# Mutations at the interface of a minibinder and an insect CUB domain-containing protein

A tyrosine on a loop of the target, flanked by an arginine and a lysine, is the most distinctive residue of this site: side chains from two binder helices gather around it. The target is a CUB domain-containing protein from Neoptera, and its partner is a 71-residue minibinder. All structures and binding effects here are computed, not measured.

Target sequence: MCDYQFLSSENAPSFGKFYSPRYPSTYPKNIRCSYRFRARYKERIRILFEEIALQKGDLSCLNRADLIRVYDGRSSSDPTIRVLCNEGNELEIFSTGPELYIEFVANSNTPGQGFKGKFQFESIKEKNTELQRSGRPQLSLSTETEPNVSETSKFN

Starting binder: NPHEVDFDNPLIRTLYEILFAIQDFIMENHDELFAAAEKATGMTEDQFDKAVQAFLDKGQKAIQDLSKALQ

Computed backbone of the complex, before any changes:
């Protein structure tokens, strides 16, 4: 079983951690995991991928079989924020509303260590410059750098 | 993990889905609902949002308590 749902609640800390299966051991082949986050009214989700160590190498994510996809909403039908592969660290992602969905697909024959991350449910109060600017962090070299489409591919 | 929700019980899953639908409805219709509340009570938008938050938090706690009682 590799499906997780995380709810913000008044009765729990506003933050937590999440991991690929068996982290820090090598993740299983041929799996698909879902991580669903649901915040309270007027909250959003901040995700920090502290370490991403999928299959080694430098192929673009279009040519990789082990992928992390991050969607701004509850499902893969919502806008793609990021597609992640290979290796990276300290990648920050924000939802625009109270839902965020992460899908991890492992279809390669050379699985890596996986990933670990933190999540935080945070208030969406009056807009400030840091929140708006933080929603679009600069990509690391190990994250998706190029689908063959457009500049907005950083967010898809 | 204290944030993780066990959706295996169909009653509990359904109750959470209803709560989420209520939250979504309020967010989608926020200005109309606030205008009605302001007209009826004179409350500010901040007071309205806090009342909505308190209502939804109480609903979530009730579902959590029911889930514990069923285990």
């Amino acid at each position: 079983m590799c499906d997780y749902q995380f709810l913000s609640s008044e009765n729990a800390p506003s933050f937590g951690k999440f991991y690929s299966p068996r982290y820090p051991s090598t993740y299983p082949k041929n799996i698909r995991c879902s991580y669903r986050f649901r915040a309270r009214y007027k909250e959003r989700i901040r995700i920090l991928f502290e370490e991403i160590a999928l299959q080694k190498g430098d192929l673009s994510c279009l040519n990789r079989a082990d992928l992390i996809r991050v969607y701004d909403g509850r499902s893969s039908s919502d806008p793609t924020i990021r597609v992640l592969c290979n290796e990276g660290n300290e990648l920050e992602i924000f939802s625009t509303g109270p839902e965020l969905y992460i899908e991890f697909v492992a279809n390669s024959n050379t699985p890596g260590q996986g990933f670990k991350g933190k999540f935080q449910f945070e208030s969406i109060k009056e807009k400030n410059t840091e929140l708006q600017r933080s929603g679009r962090p600069q990509l690391s070299l190990s994250t998706e750098t190029e689908p063959n489409v457009s500049e907005t591919s950083k967010f898809n | 993990n204290p944030h993780e929700v066990d959706f295996d019980n169909p009653l509990i899953r359904t109750l959470y889905e209803i709560l989420f639908a209520i939250q979504d409805f309020i967010m989608e219709n926020h200005d109309e609902l606030f205008a009605a509340a302001e007209k009826a009570t004179g409350m500010t938008e901040d007071q309205f949002d806090k009342a909505v938050q308190a209502f939804l938090d109480k609903g979530q706690k009730a579902i959590q308590d029911l889930s514990k009682a069923l285990q």

Initially, binder helices 1 and 2 meet at that tyrosine, Tyr41, while the binder's N-terminal loop pairs with the target strand running from Tyr4 to Leu7. Each mutation is made in the binder's running best, at first the starting design, and judged against it.

## 1. His3Asn

His3Asn is predicted to leave binding about the same and is set aside. In the N-terminal loop, histidine touches target Phe6, Pro13, Phe15, Phe119 and Phe121. Asparagine packs against only Phe6 and Phe119 but adds a hydrogen bond to the target's Leu7 backbone. Elsewhere, target Arg38 exchanges its salt bridge to binder Asp24 for one to Glu17. Gains and losses may cancel.

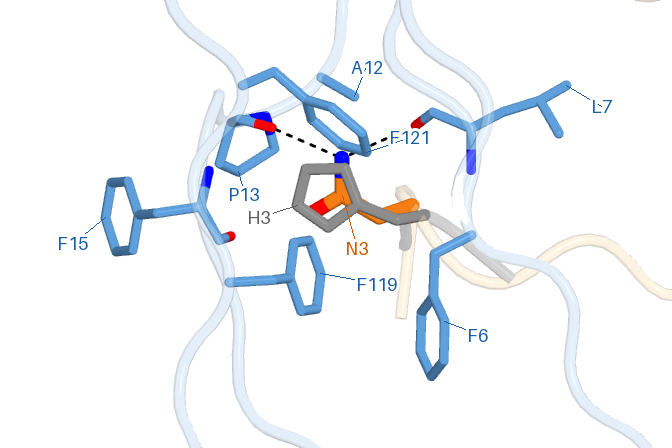
His3Asn, with the old side chain gray, the new one orange, and target residues including Phe6, Leu7 and Pro13 blue. The close-ups each come from a single predicted structure, whose polar contacts are dashed; the description keeps to bonds found in a majority of the models.

## 2. Glu4Leu

Predicted binding is essentially unchanged by Glu4Leu, so glutamate stays. This loop residue lies against target Tyr4, and leucine also reaches Phe6. A nonpolar side chain suits these rings, but the added contact brings no evident advantage.

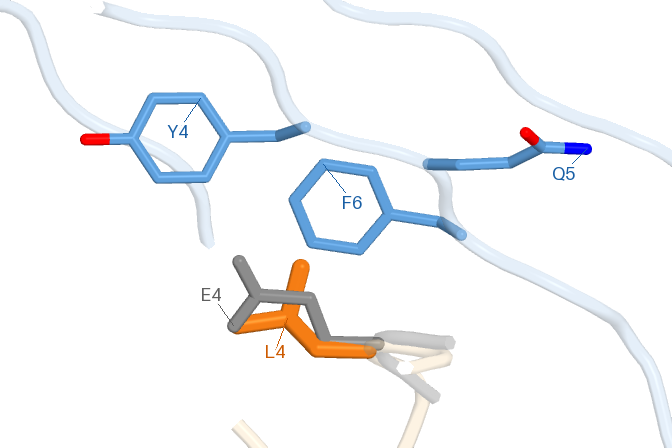
Glu4Leu beside target Tyr4, Gln5 and Phe6.

## 3. Phe20Glu

Phe20Glu is predicted to weaken binding and is discarded. On helix 1, phenylalanine rests against target Leu7 and Arg38, and its backbone hydrogen-bonds to that arginine. The mutant cannot be placed reliably. Although glutamate could pair with arginine, losing the ring's packing probably costs more.

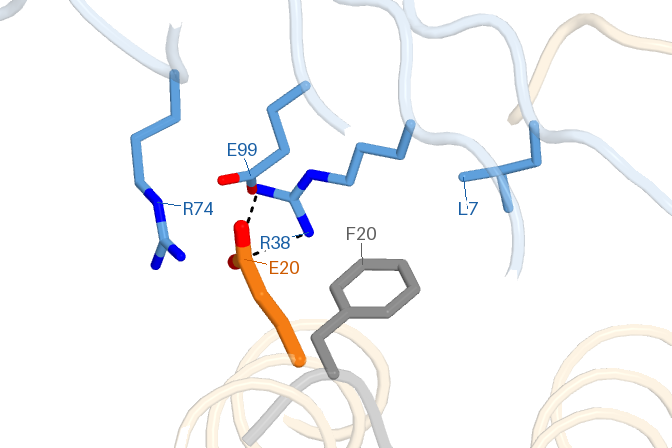
Phe20Glu with target Leu7, Arg38, Arg74 and Glu99.

## 4. Gln53Trp

Gln53Trp, on helix 2, is predicted to weaken binding greatly and is dropped. Glutamine only grazes target Arg40 and Tyr41, and the mutant's binding geometry is uncertain. Such light contacts do not explain the loss, though an indole might crowd the target loop.

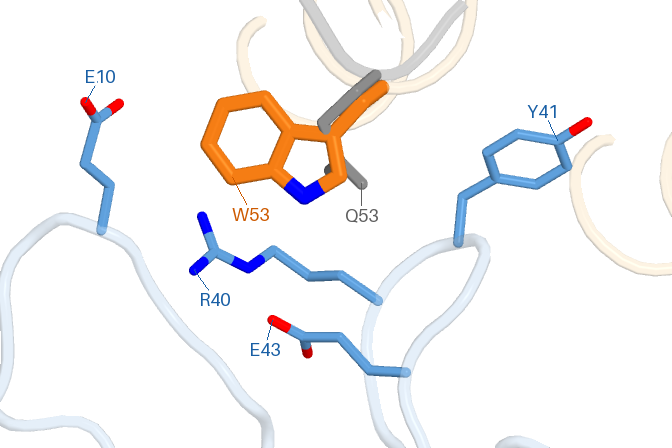
Gln53Trp near target Arg40 and Tyr41.

## 5. Leu56Pro

With Leu56Pro, predicted binding is far weaker, and leucine is retained. Leucine supports target Tyr41 from helix 2. No dependable arrangement emerges for the mutant, but proline lacks a backbone amide hydrogen and may distort the helix as well as remove packing.

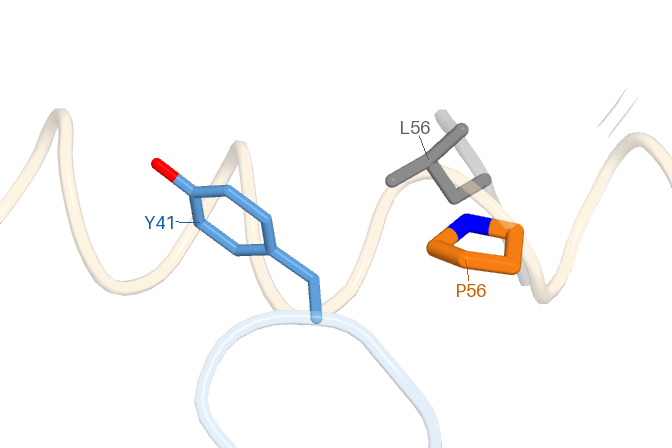
Leu56Pro beside target Tyr41, with the mutant laid onto the earlier design's pose.

## 6. Glu4Trp

Glu4Trp is predicted to weaken binding and is not kept. Glutamate's contact with target Tyr4 gives way to an uncertain placement. Since leucine is tolerated, tryptophan's bulk or shape is a likelier cause than the missing charge.

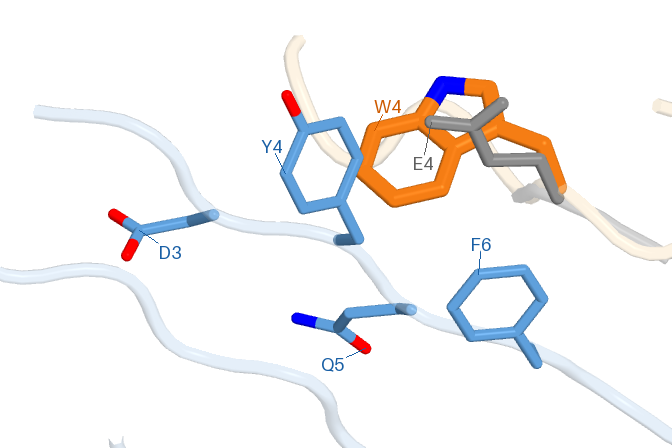
Glu4Trp alongside target Asp3, Tyr4, Gln5 and Phe6.

## 7. Phe20Trp

Phe20Trp is predicted to strengthen binding, and this mutant becomes the running best. Tryptophan preserves the packing against target Leu7 and Arg38, along with the backbone hydrogen bond. Binder Met27 and Asp49 gain packing against target Lys42, while contacts with target Pro98 and Ser9 lapse. The broader ring may cover the same patch more fully, although the contacts alone do not settle this.

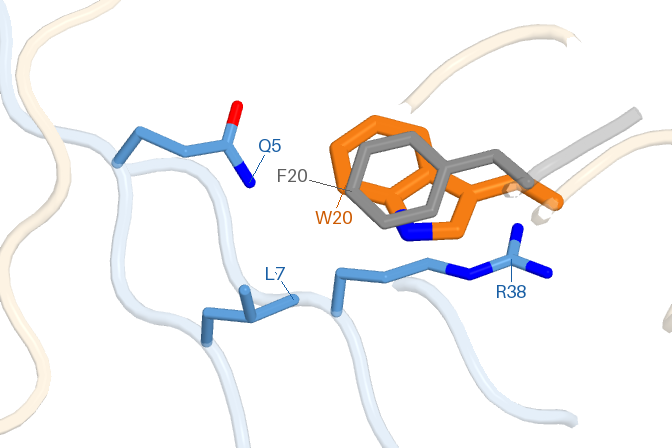
Phe20Trp with target Gln5, Leu7 and Arg38.

## 8. His30Trp

A large predicted weakening follows His30Trp, which is rejected. Histidine, on helix 1, just brushes target Tyr41 and Lys42, and tryptophan's contacts cannot be assigned with confidence. As at binder position 53, a light contact need not mean there is room for a large ring.

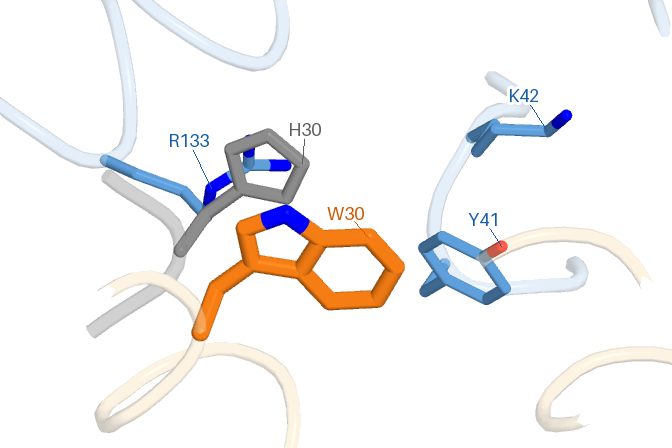
His30Trp with target Tyr41, Lys42 and Arg133.

## 9. Asn1Gln

Asn1Gln is predicted to weaken binding, so asparagine remains at the N-terminus. Both residues hydrogen-bond to the target's Lys17 backbone, but glutamine loses the packing against target Phe6, and binder Met27 parts from target Lys42. The shorter amide may be better sized to make both local contacts at once.

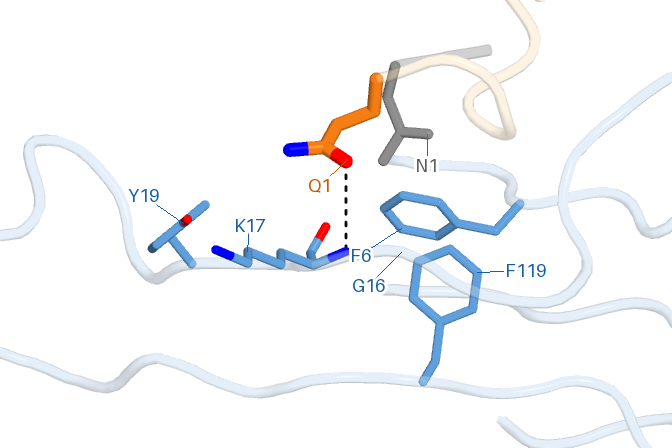
Asn1Gln near target Phe6 and Lys17.

## 10. Glu4Tyr

Glu4Tyr has little effect on predicted binding and is not adopted. In the running best, glutamate touches target Tyr4 and Phe6. The new tyrosine keeps the first contact, loses the second and hydrogen-bonds to the target's Asp3 backbone, apparently an even trade.

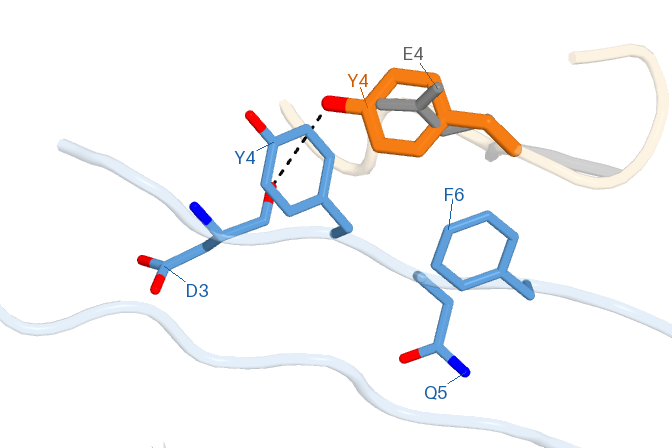
Glu4Tyr beside target Asp3, Tyr4, Gln5 and Phe6.

## 11. Gln23Tyr

Gln23Tyr is predicted to weaken binding severely and is discarded. From helix 1, glutamine hydrogen-bonds to the backbone of target Ala39 and Arg40 while lying against Arg40 and Tyr41. The mutant has no trustworthy bound structure. A rigid phenol probably cannot fit this space or reproduce the amide's bonds.

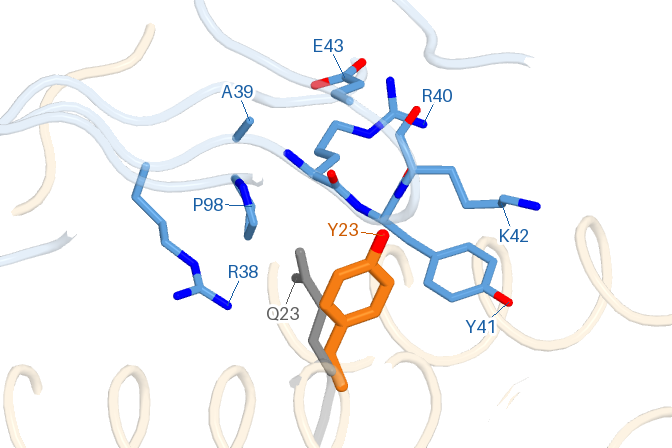
Gln23Tyr, overlaid on the earlier design's pose, with target Ala39, Arg40 and Tyr41.

## 12. Gln60Lys

For Gln60Lys, the prediction is much weaker binding, and the running best stands. This helix 2 glutamine contacts target Leu7 and hydrogen-bonds to the Ser8 backbone. Where lysine would sit is unclear, but it may lose that bond and bring positive charge near target Arg40.

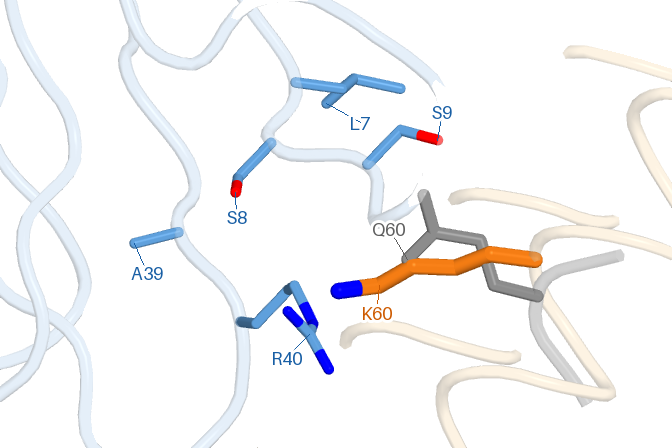
Gln60Lys with target Leu7, Ser8 and Arg40.

## 13. Met27Glu

Met27Glu is predicted to strengthen binding and is carried forward. On helix 1, methionine leans on target Tyr41 and Lys42. Glutamate keeps the tyrosine contact and hydrogen-bonds to the Lys42 backbone, while binder Gln23 gains a hydrogen bond to target Arg38. These bonds, and an acidic group beside a basic loop, plausibly account for the gain.

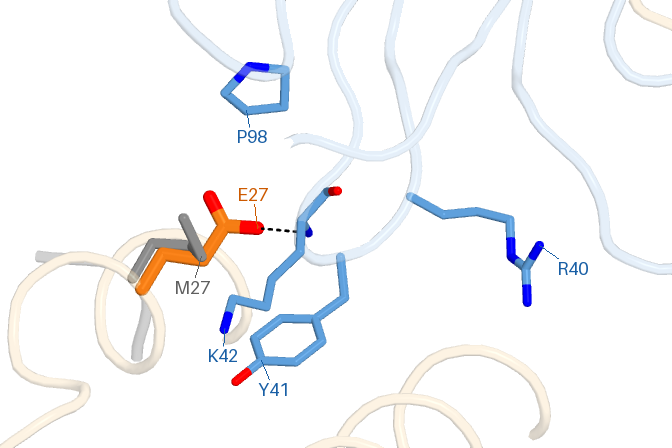
Met27Glu with target Arg40, Tyr41, Lys42 and Pro98.

## 14. Trp20Phe

The reversion Trp20Phe leaves predicted binding about level, so tryptophan stays. Phenylalanine holds target Leu7 and Arg38 but lacks the Gln5 contact that tryptophan now makes, while binder Gln60 regains target Ser9. Tryptophan's earlier advantage seems to depend on the surrounding sequence, since it is not apparent with binder Glu27 present.

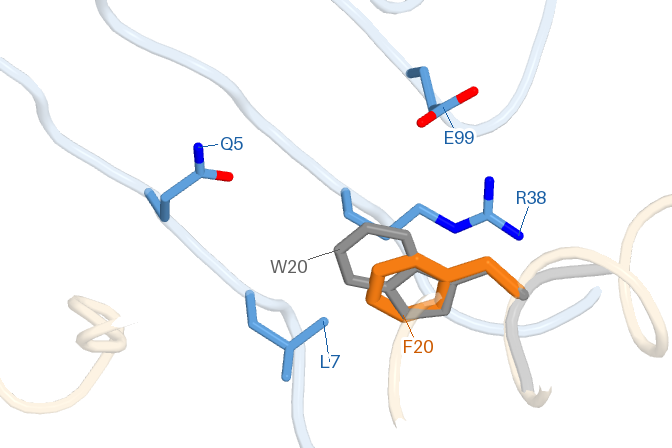
Trp20Phe near target Gln5, Leu7 and Arg38.

## 15. His3Asn

His3Asn, now made alongside binder Trp20 and Glu27, is predicted to strengthen binding and joins the running best. Asparagine again gives up much of histidine's packing and adds a hydrogen bond to the target's Leu7 backbone, and binder Pro2 again meets target Pro13. This time binder Val5 also gains packing against target Gln5, and no bonds to target Arg38 are lost. Those differences may explain why a previously neutral mutation now helps.

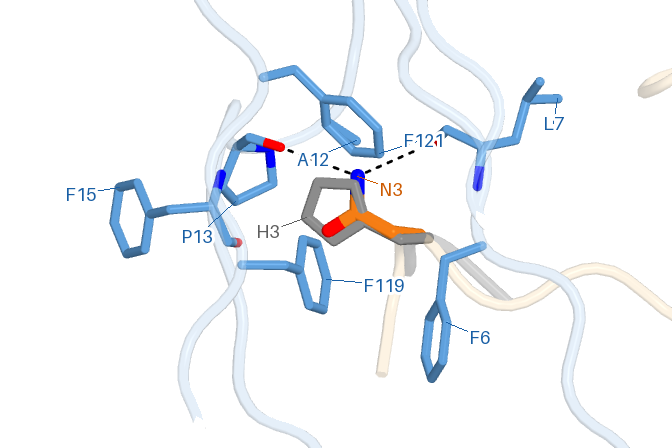
His3Asn among target Phe6, Leu7, Pro13 and Phe119.

## 16. Phe7Met

Stronger binding is predicted for Phe7Met, which is kept. Both side chains reach from the N-terminal loop to target Gln5, so the contacts do not explain the gain. Flexible methionine may simply settle against the strand more easily than a ring.

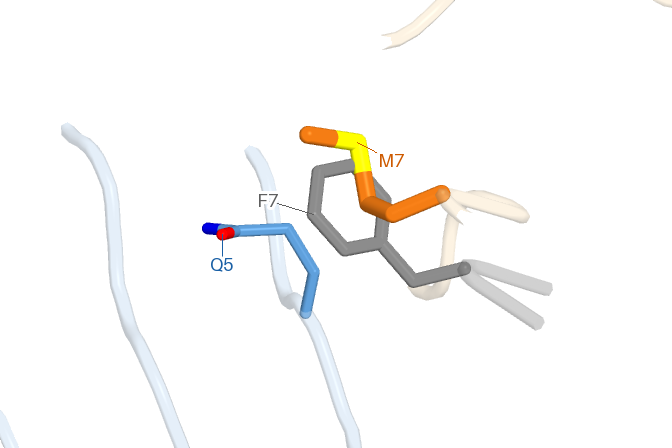
Phe7Met beside target Gln5.

## The resulting design

The overall best combines His3Asn, Phe7Met, Phe20Trp and Met27Glu. It is predicted to bind far more strongly than the starting design, and its interface is modelled with confidence.

Final binder: NPNEVDMDNPLIRTLYEILWAIQDFIEENHDELFAAAEKATGMTEDQFDKAVQAFLDKGQKAIQDLSKALQ

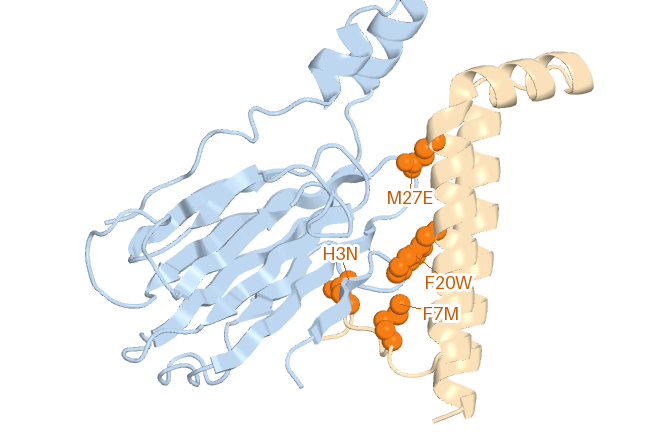
The final complex, with the target pale blue, the binder pale orange and the side chains that differ from the start as orange spheres.

## What this target wants from a binder

Around target Tyr41, the predictions favor close packing edged with polar bonds. Binder Ile26, Val52 and Leu56 supply nonpolar surface, while an amide at 23 and a glutamate at 27 bond to the target backbone. Binder Asp24, Asp49 and Asp57 form salt bridges with the surrounding basic residues, although no mutant tests them.

Along the target strand and the loop after it, the favored binder residues are asparagine at 1, methionine at 7, glutamine at 60 and, once Trp20 and Glu27 are present, asparagine at 3. Position 20 is best served by an aromatic ring over target Leu7 and Arg38, whereas position 4 tolerates glutamate, leucine or tyrosine.

The predictions most strongly disfavor tryptophan at binder positions 30 and 53, tyrosine at 23, proline at 56 and lysine at 60. They also count against glutamate at 20, tryptophan at 4 and glutamine at 1.